The target was a bacterial histidine kinase, possibly a single domain of it.

Target sequence: MTFQELQPKVTELLSQGGISRDEKLKNLCGLLSDTISHYDWVGFYFADHETRTLHLGPYVGAETDHTVIPFGKGICGQVAESNANFVVPDVKAQDNYIACSLTVKSEIVVPLFVHGKNIGQIDIDSHVLDPFTKEDETFLEFVNQEVAKLF

Starting nanobody, numbered sequentially along the chain: QVQLVESGGGLVQAGGSLRLSCAASGRTDSIYYMGWFRQAQGKEREFVATINMKTGRTYYTNSVKGRFTISRDDATNTVYLQMNSLKPEDTAIYYCAARVSKAGFLYYKPSDWDYWGQGTQVTVSS

All structures and binding outcomes here are computed predictions, with no affinity measurements behind them.

## Mutant 1: K102R

K102R, in CDR3, left predicted binding about the same as in the starting design. Lys102 had rested against the target's Asp34. Arginine kept that contact and added hydrogen bonding to the backbone of target residues Ser33 and Asp34. Both side chains are long and positive, which suits an acidic neighbor, but the extra bonding brought no evident gain. Lysine was retained.

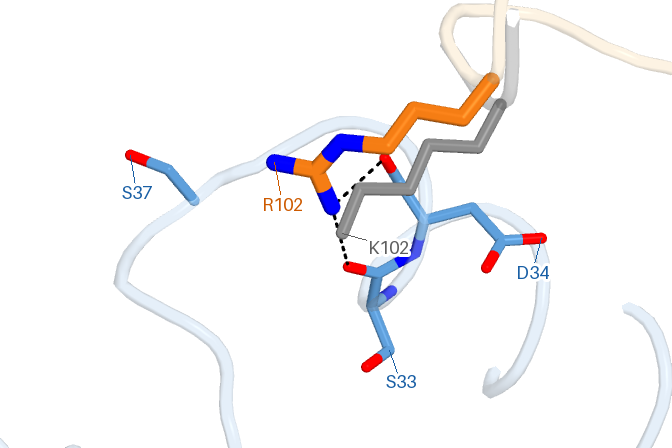
K102R beside target Ser33, Asp34 and Ser37, with the old side chain in gray, the new one in orange and target residues in blue. Dashes in these pictures mark polar contacts in a single prediction; a bond that most other predictions lack is treated as absent in the text.

## Mutant 2: K109Y

With K109Y, computed binding went down sharply. Lys109 in CDR3 had lain against Glu12, on a target helix, and formed a salt bridge with it. The mutant could not be placed reliably on the target, so its contacts were unknown. Tyrosine has no positive charge to offer a carboxylate, making loss of the ion pair a likely cause.

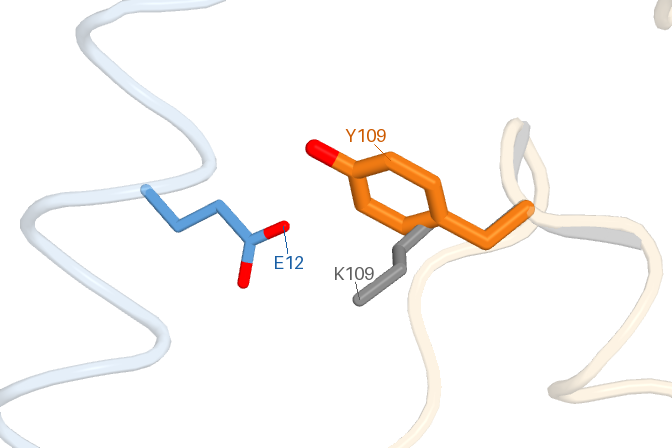
K109Y near target Glu12, overlaid on the earlier design's pose.

## Mutant 3: Y33Q and R57N

Combining Y33Q in CDR1 with R57N in CDR2 made predicted binding much weaker. Both original residues had engaged the target's Asp34, Tyr33 through packing and a hydrogen bond and Arg57 through a salt bridge. Arg57 had also touched target Val60. No dependable binding mode emerged. The amides can donate hydrogen bonds but lack the ring and the charge, and either loss could have mattered.

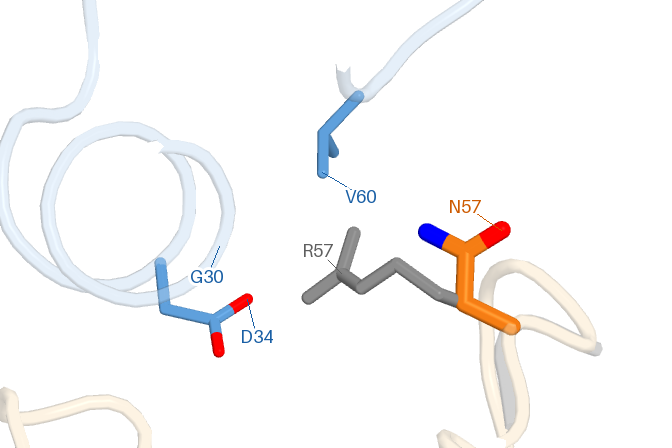
R57N with target Gly30, Asp34 and Val60, superimposed on the earlier design's pose.

## Mutant 4: Y107L and K109Y

Predicted binding was far weaker for the CDR3 pair Y107L and K109Y. Tyr107 had lain against the target's Asn27 and hydrogen-bonded to it, while Lys109 had paired with target Glu12. The modelled complex was too uncertain to supply new contacts. Because K109Y had already been very damaging alone, this mutant said little about leucine at 107.

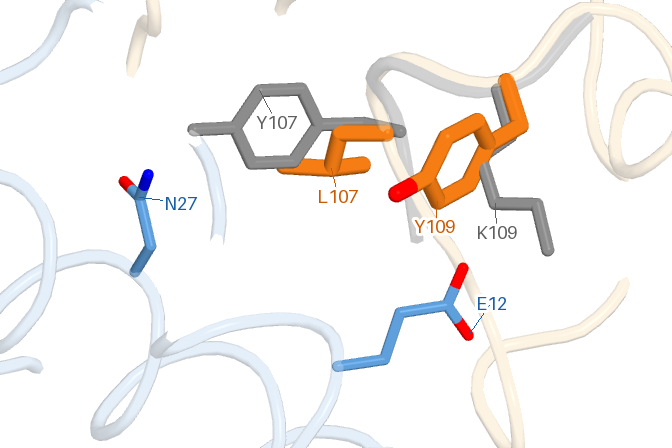
Y107L and K109Y near target Asn27 and Glu12, overlaid on the earlier design's pose.

## Mutant 5: A103T and G104I

A103T and G104I together sent computed binding steeply down. In CDR3, Ala103 had sat against the target's Thr35, and the Gly104 backbone had hydrogen-bonded to target Lys9 and Thr35. The mutant had no trustworthy pose. Two branched side chains may have crowded a stretch that approached the target closely, or restricted its backbone, though their effects could not be separated.

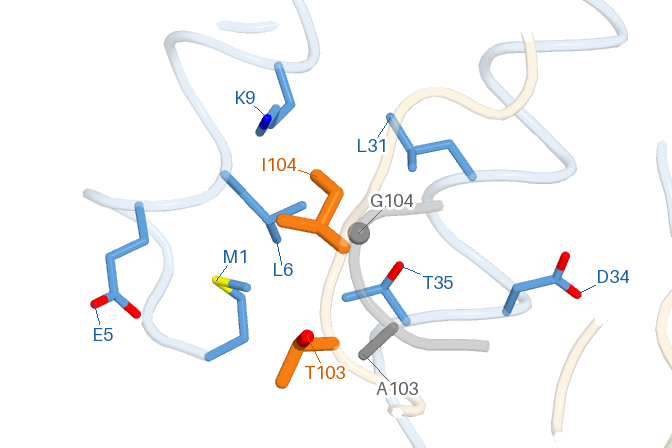
A103T and G104I among target residues including Met1, Lys9, Asp34 and Thr35.

## Mutant 6: Y33A and A103P

The mutant carrying Y33A and A103P had much weaker predicted binding. Tyr33 had packed and hydrogen-bonded against the target's Asp34, and Ala103 had touched the adjacent Thr35. Where the mutant would sit was unclear. Alanine removed both ring and hydroxyl at 33, while proline constrained the CDR3 backbone, so either substitution might have disturbed the fit to this helix.

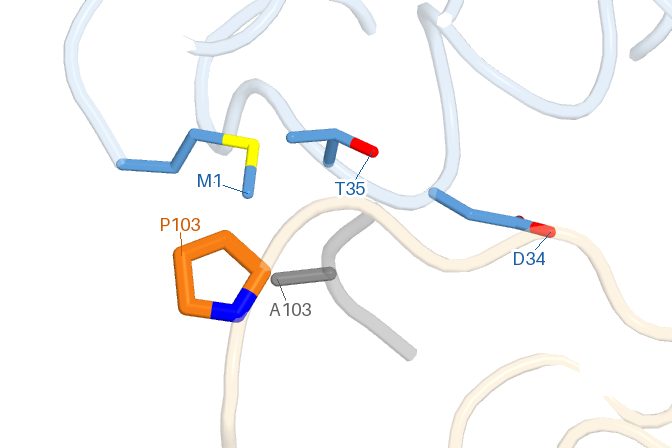
A103P beside target Met1, Asp34 and Thr35.

## Mutant 7: Y107R and D112S

Computed binding fell a long way with Y107R and D112S, both in CDR3. Tyr107 had bonded to and packed against the target's Asn27, whereas Asp112 had only grazed target Lys9. No reliable pose was obtained. The pair removed an aromatic ring and made the loop more positive, which may have been unfavorable near Lys9.

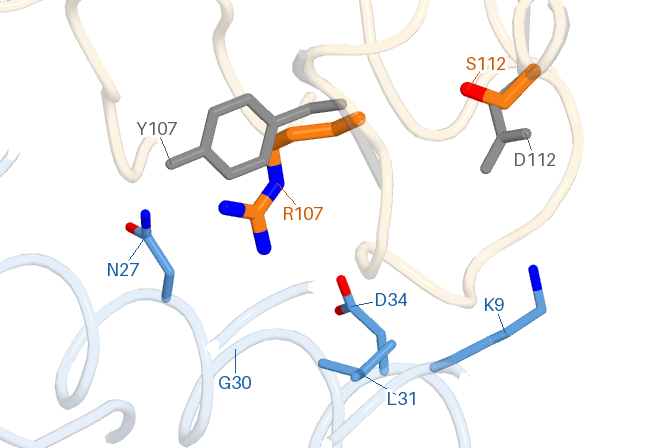
Y107R and D112S with target residues including Lys9 and Asn27, laid over the earlier design's pose.

## Mutant 8: A103L

A103L alone made predicted binding far weaker. The methyl group of Ala103 had fitted against the target's Thr35, and with leucine there the nanobody could not be positioned with any certainty. This single substitution suggested that there was little room for a larger side chain between CDR3 and the target helix.

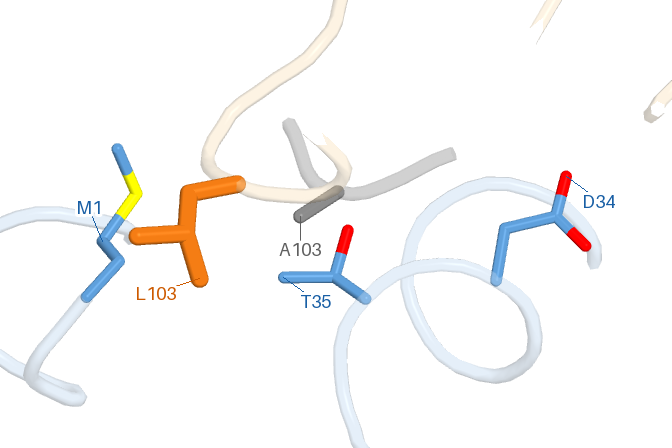
A103L next to target Met1, Asp34 and Thr35.

## Mutant 9: Y108W and D112E

With Y108W and D112E in CDR3, predicted binding was stronger. Tyr108 had packed against the target's Gln16, and the larger tryptophan also reached the hydrophobic Leu13. Asp112 had scarcely met target Lys9, but glutamate, longer by one methylene, formed a salt bridge with it. Either change could have supplied the gain. Both were carried forward in the new best design so far.

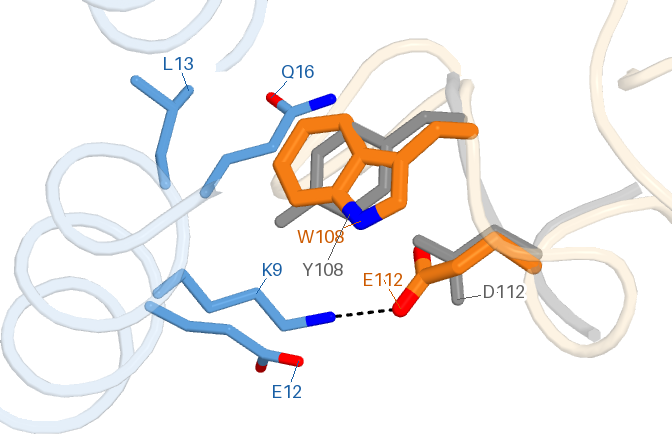
Y108W and D112E with target Lys9, Glu12, Leu13 and Gln16.

## Mutant 10: F105G and W108V

F105G with W108V brought computed binding well below that of the best design so far. In CDR3, Phe105 had only brushed the target's Leu31, while Trp108 had covered target Leu13 and Gln16. The mutant's placement was uncertain. Valine probably could not span the same surface, and glycine may have loosened the loop, but neither substitution was tested alone.

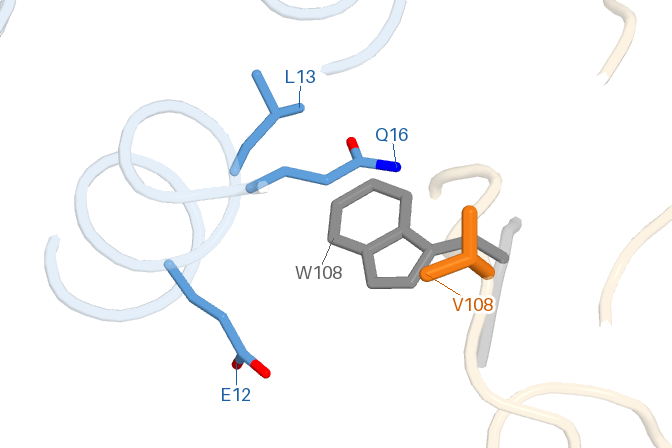
W108V near target Glu12, Leu13 and Gln16, overlaid on the earlier design's pose.

## Mutant 11: A103S and Y107F

Computed binding went up when A103S and Y107F were introduced into CDR3. Ala103 had packed against the target's Thr35, whereas serine made only glancing contact with Thr35 and Met1. Phe107 stayed against target Asn27 without tyrosine's hydrogen bond, so that bond appeared dispensable in this combination. These contacts did not explain the gain. Both substitutions joined the best design so far.

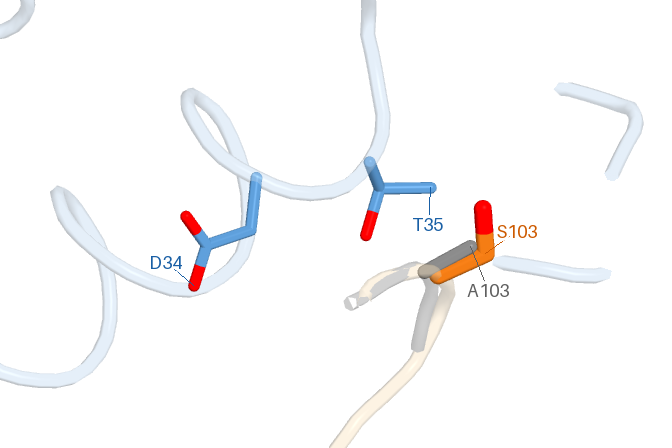
A103S beside target Asp34 and Thr35.

## Mutant 12: S103P

S103P weakened predicted binding greatly. Ser103 had lightly touched the target's Met1 and Thr35, and proline pressed against Asp34 instead. The binder's Tyr33 and Lys102 lost their packing on Asp34, and Gly104 lost its backbone hydrogen bond to target Lys9. Proline's rigid ring probably reshaped this part of CDR3 at the expense of the surrounding contacts.

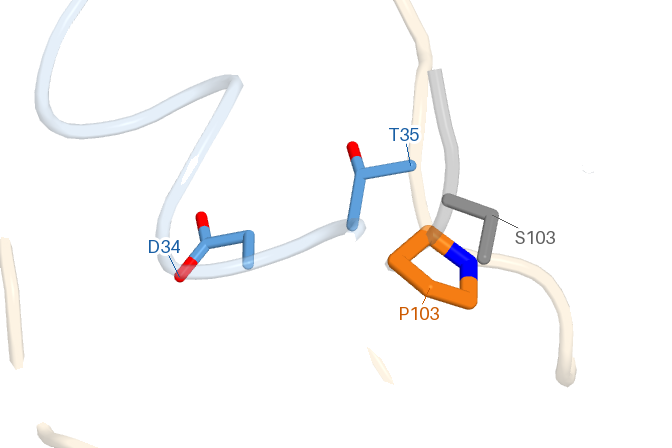
S103P next to target Asp34 and Thr35.

## Mutant 13: N52I

For N52I, in CDR2, predicted binding was much weaker. Asparagine and isoleucine each made only marginal contact with the target's Asp34. Elsewhere, binder Tyr33 stopped packing on Asp34 and Tyr59 on target Asn27, while framework Asn62 exchanged a hydrogen bond to the target's Gly18 backbone for one to Glu23. A branched, nonpolar group beside the carboxylate may have shifted the nanobody's seating.

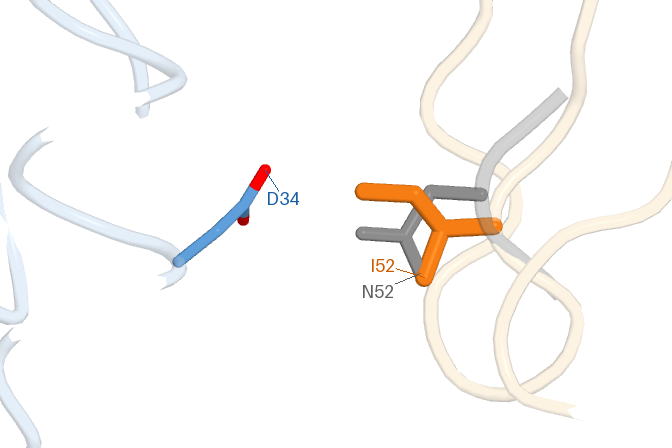
N52I near target Asp34.

## Mutant 14: R57M and L106F

R57M in CDR2 and L106F in CDR3 together lowered computed binding markedly. Arg57 had been resting on the target's Val60, and Leu106 had nestled among target Lys9, Glu12, Leu13 and Leu31. No convincing pose was found. Phenylalanine may have been too bulky for that helical surface, and methionine removed a positive charge near Asp34. Their separate costs remained unknown.

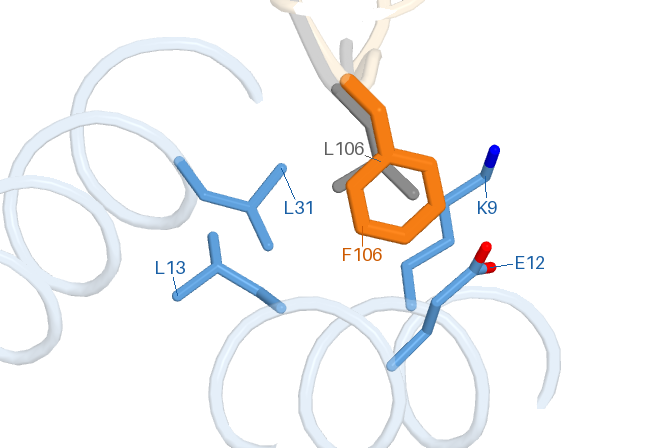
L106F among target Lys9, Glu12, Leu13 and Leu31.

## Mutant 15: Y33R and F107Y

Predicted binding became far weaker with Y33R in CDR1 and the CDR3 reversion F107Y. Tyr33 had packed and hydrogen-bonded against the target's Asp34, but arginine made no lasting target contact despite its complementary charge. Binder Tyr32 bonded to Asp34 instead. Unlike Phe107, which had packed on target Asn27, Tyr107 only skimmed Asn27 and Gln16, and binder Tyr59 also lost its packing on Asn27. Tyrosine at 107 had been tolerated earlier, which cast suspicion on Y33R without isolating it.

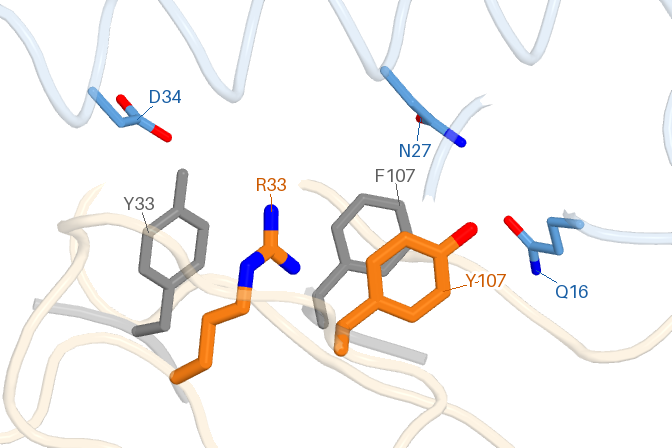
Y33R and F107Y with target Gln16, Asn27 and Asp34.

## Mutant 16: W113Y

W113Y, in CDR3, gave stronger predicted binding. Neither residue at 113 touched the target consistently. The binder's Trp108 gained packing against target Glu12, while Tyr33 lost its packing against target Asp34. The smaller ring may have let CDR3 settle differently, an indirect effect that the contacts could not establish. This mutant became the best design so far.

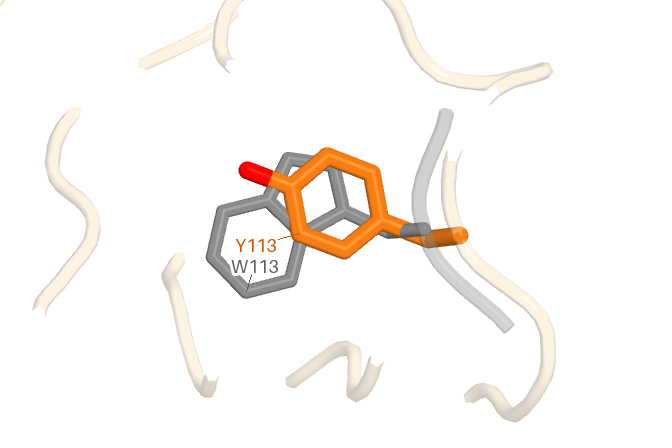
W113Y, with no target residue near enough to be drawn.

## Mutant 17: S103A and W108Y

Reverting two CDR3 positions through S103A and W108Y drove computed binding sharply down. Alanine made the same faint contacts as serine with the target's Met1, Asp34 and Thr35. Tyr108, however, kept only target Gln16, giving up the packing that tryptophan had made on Glu12 and Leu13. That pointed to the broad indole ring as useful, although a contribution from serine could not be excluded.

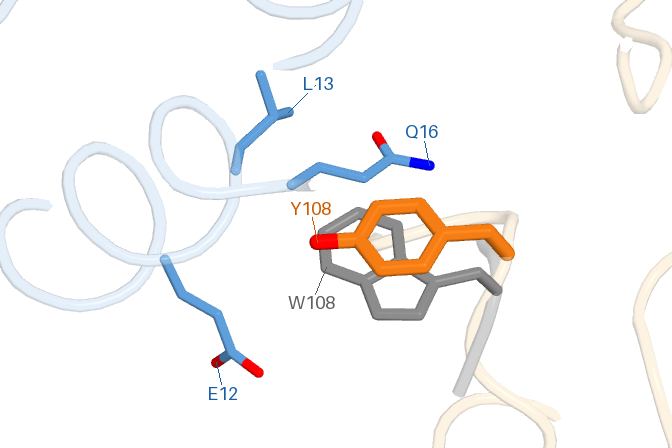
W108Y beside target Glu12, Leu13 and Gln16.

## Mutant 18: R99K

After R99K, in CDR3, predicted binding was much weaker even though the charge was preserved. Neither side chain had a persistent contact with the target. Still, binder Tyr59 lost its packing on target Asn27, and Lys102 lost its packing on target Asp34. Arginine's guanidinium group may have supported the loop in a way that lysine could not.

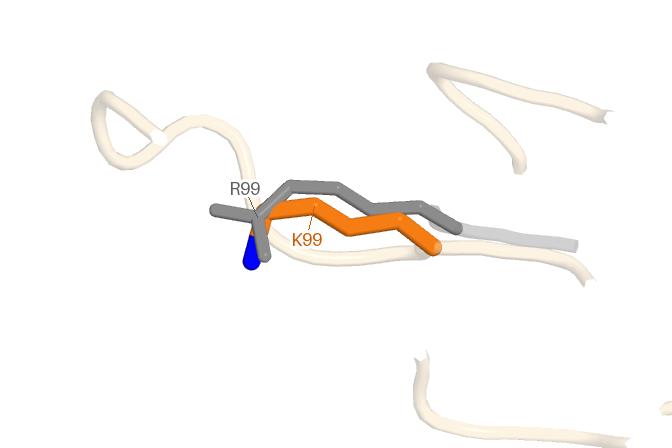
R99K, with no target residue close enough to be shown.

## The best design and what the target favored

The best design overall was mutant 16, which carried A103S, Y107F, Y108W, D112E and W113Y. Its predicted binding was far stronger than the starting design's, and its interface was modelled with confidence.

Final sequence: QVQLVESGGGLVQAGGSLRLSCAASGRTDSIYYMGWFRQAQGKEREFVATINMKTGRTYYTNSVKGRFTISRDDATNTVYLQMNSLKPEDTAIYYCAARVSKSGFLFWKPSEYDYWGQGTQVTVSS

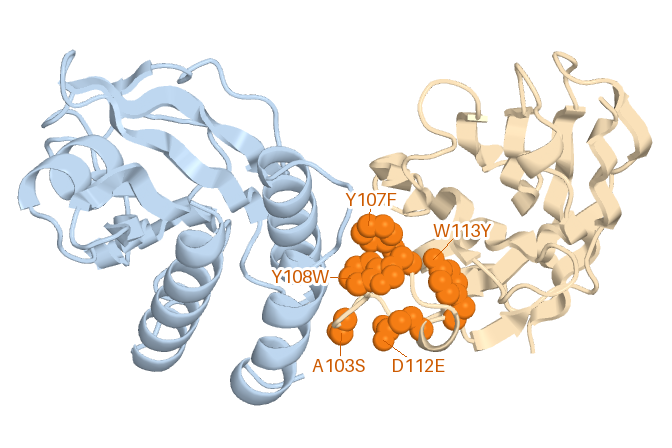
The whole final complex, with the target in pale blue, the binder in pale orange and side chains that differ from the start as orange spheres.

Along the target's helical stretch from Lys9 to Leu13, the predictions favored hydrophobic packing with matched charges alongside. Binder Leu106 packed on Lys9, Glu12 and Leu13, and the large ring of Trp108 covered Glu12, Leu13 and Gln16. Lys109 paired with target Glu12, and Glu112 was long enough to pair with target Lys9. Of these, only Lys109 was changed in isolation.

Around the target's Asp34, the favored partners were hydrogen-bond donors and positive side chains: Tyr33, Asn52, Arg57 and Lys102, with arginine doing about as well at 102. Small residues suited 103 and 104, where the glycine backbone bonded to target Lys9 and Thr35. The rings of Tyr59 and Phe107 lay against target Asn27. Framework Asn62 and Lys65, never varied, engaged the target's Gly18 backbone and Glu23, respectively.

The predictions argued against leucine or proline at binder position 103, isoleucine at 52 and tyrosine in place of Lys109. Replacing Tyr33, Arg57 or Trp108 also went with much weaker computed binding, though always alongside another substitution. Residues without steady target contact mattered too, with the predictions favoring arginine over lysine at 99 and tyrosine over tryptophan at 113.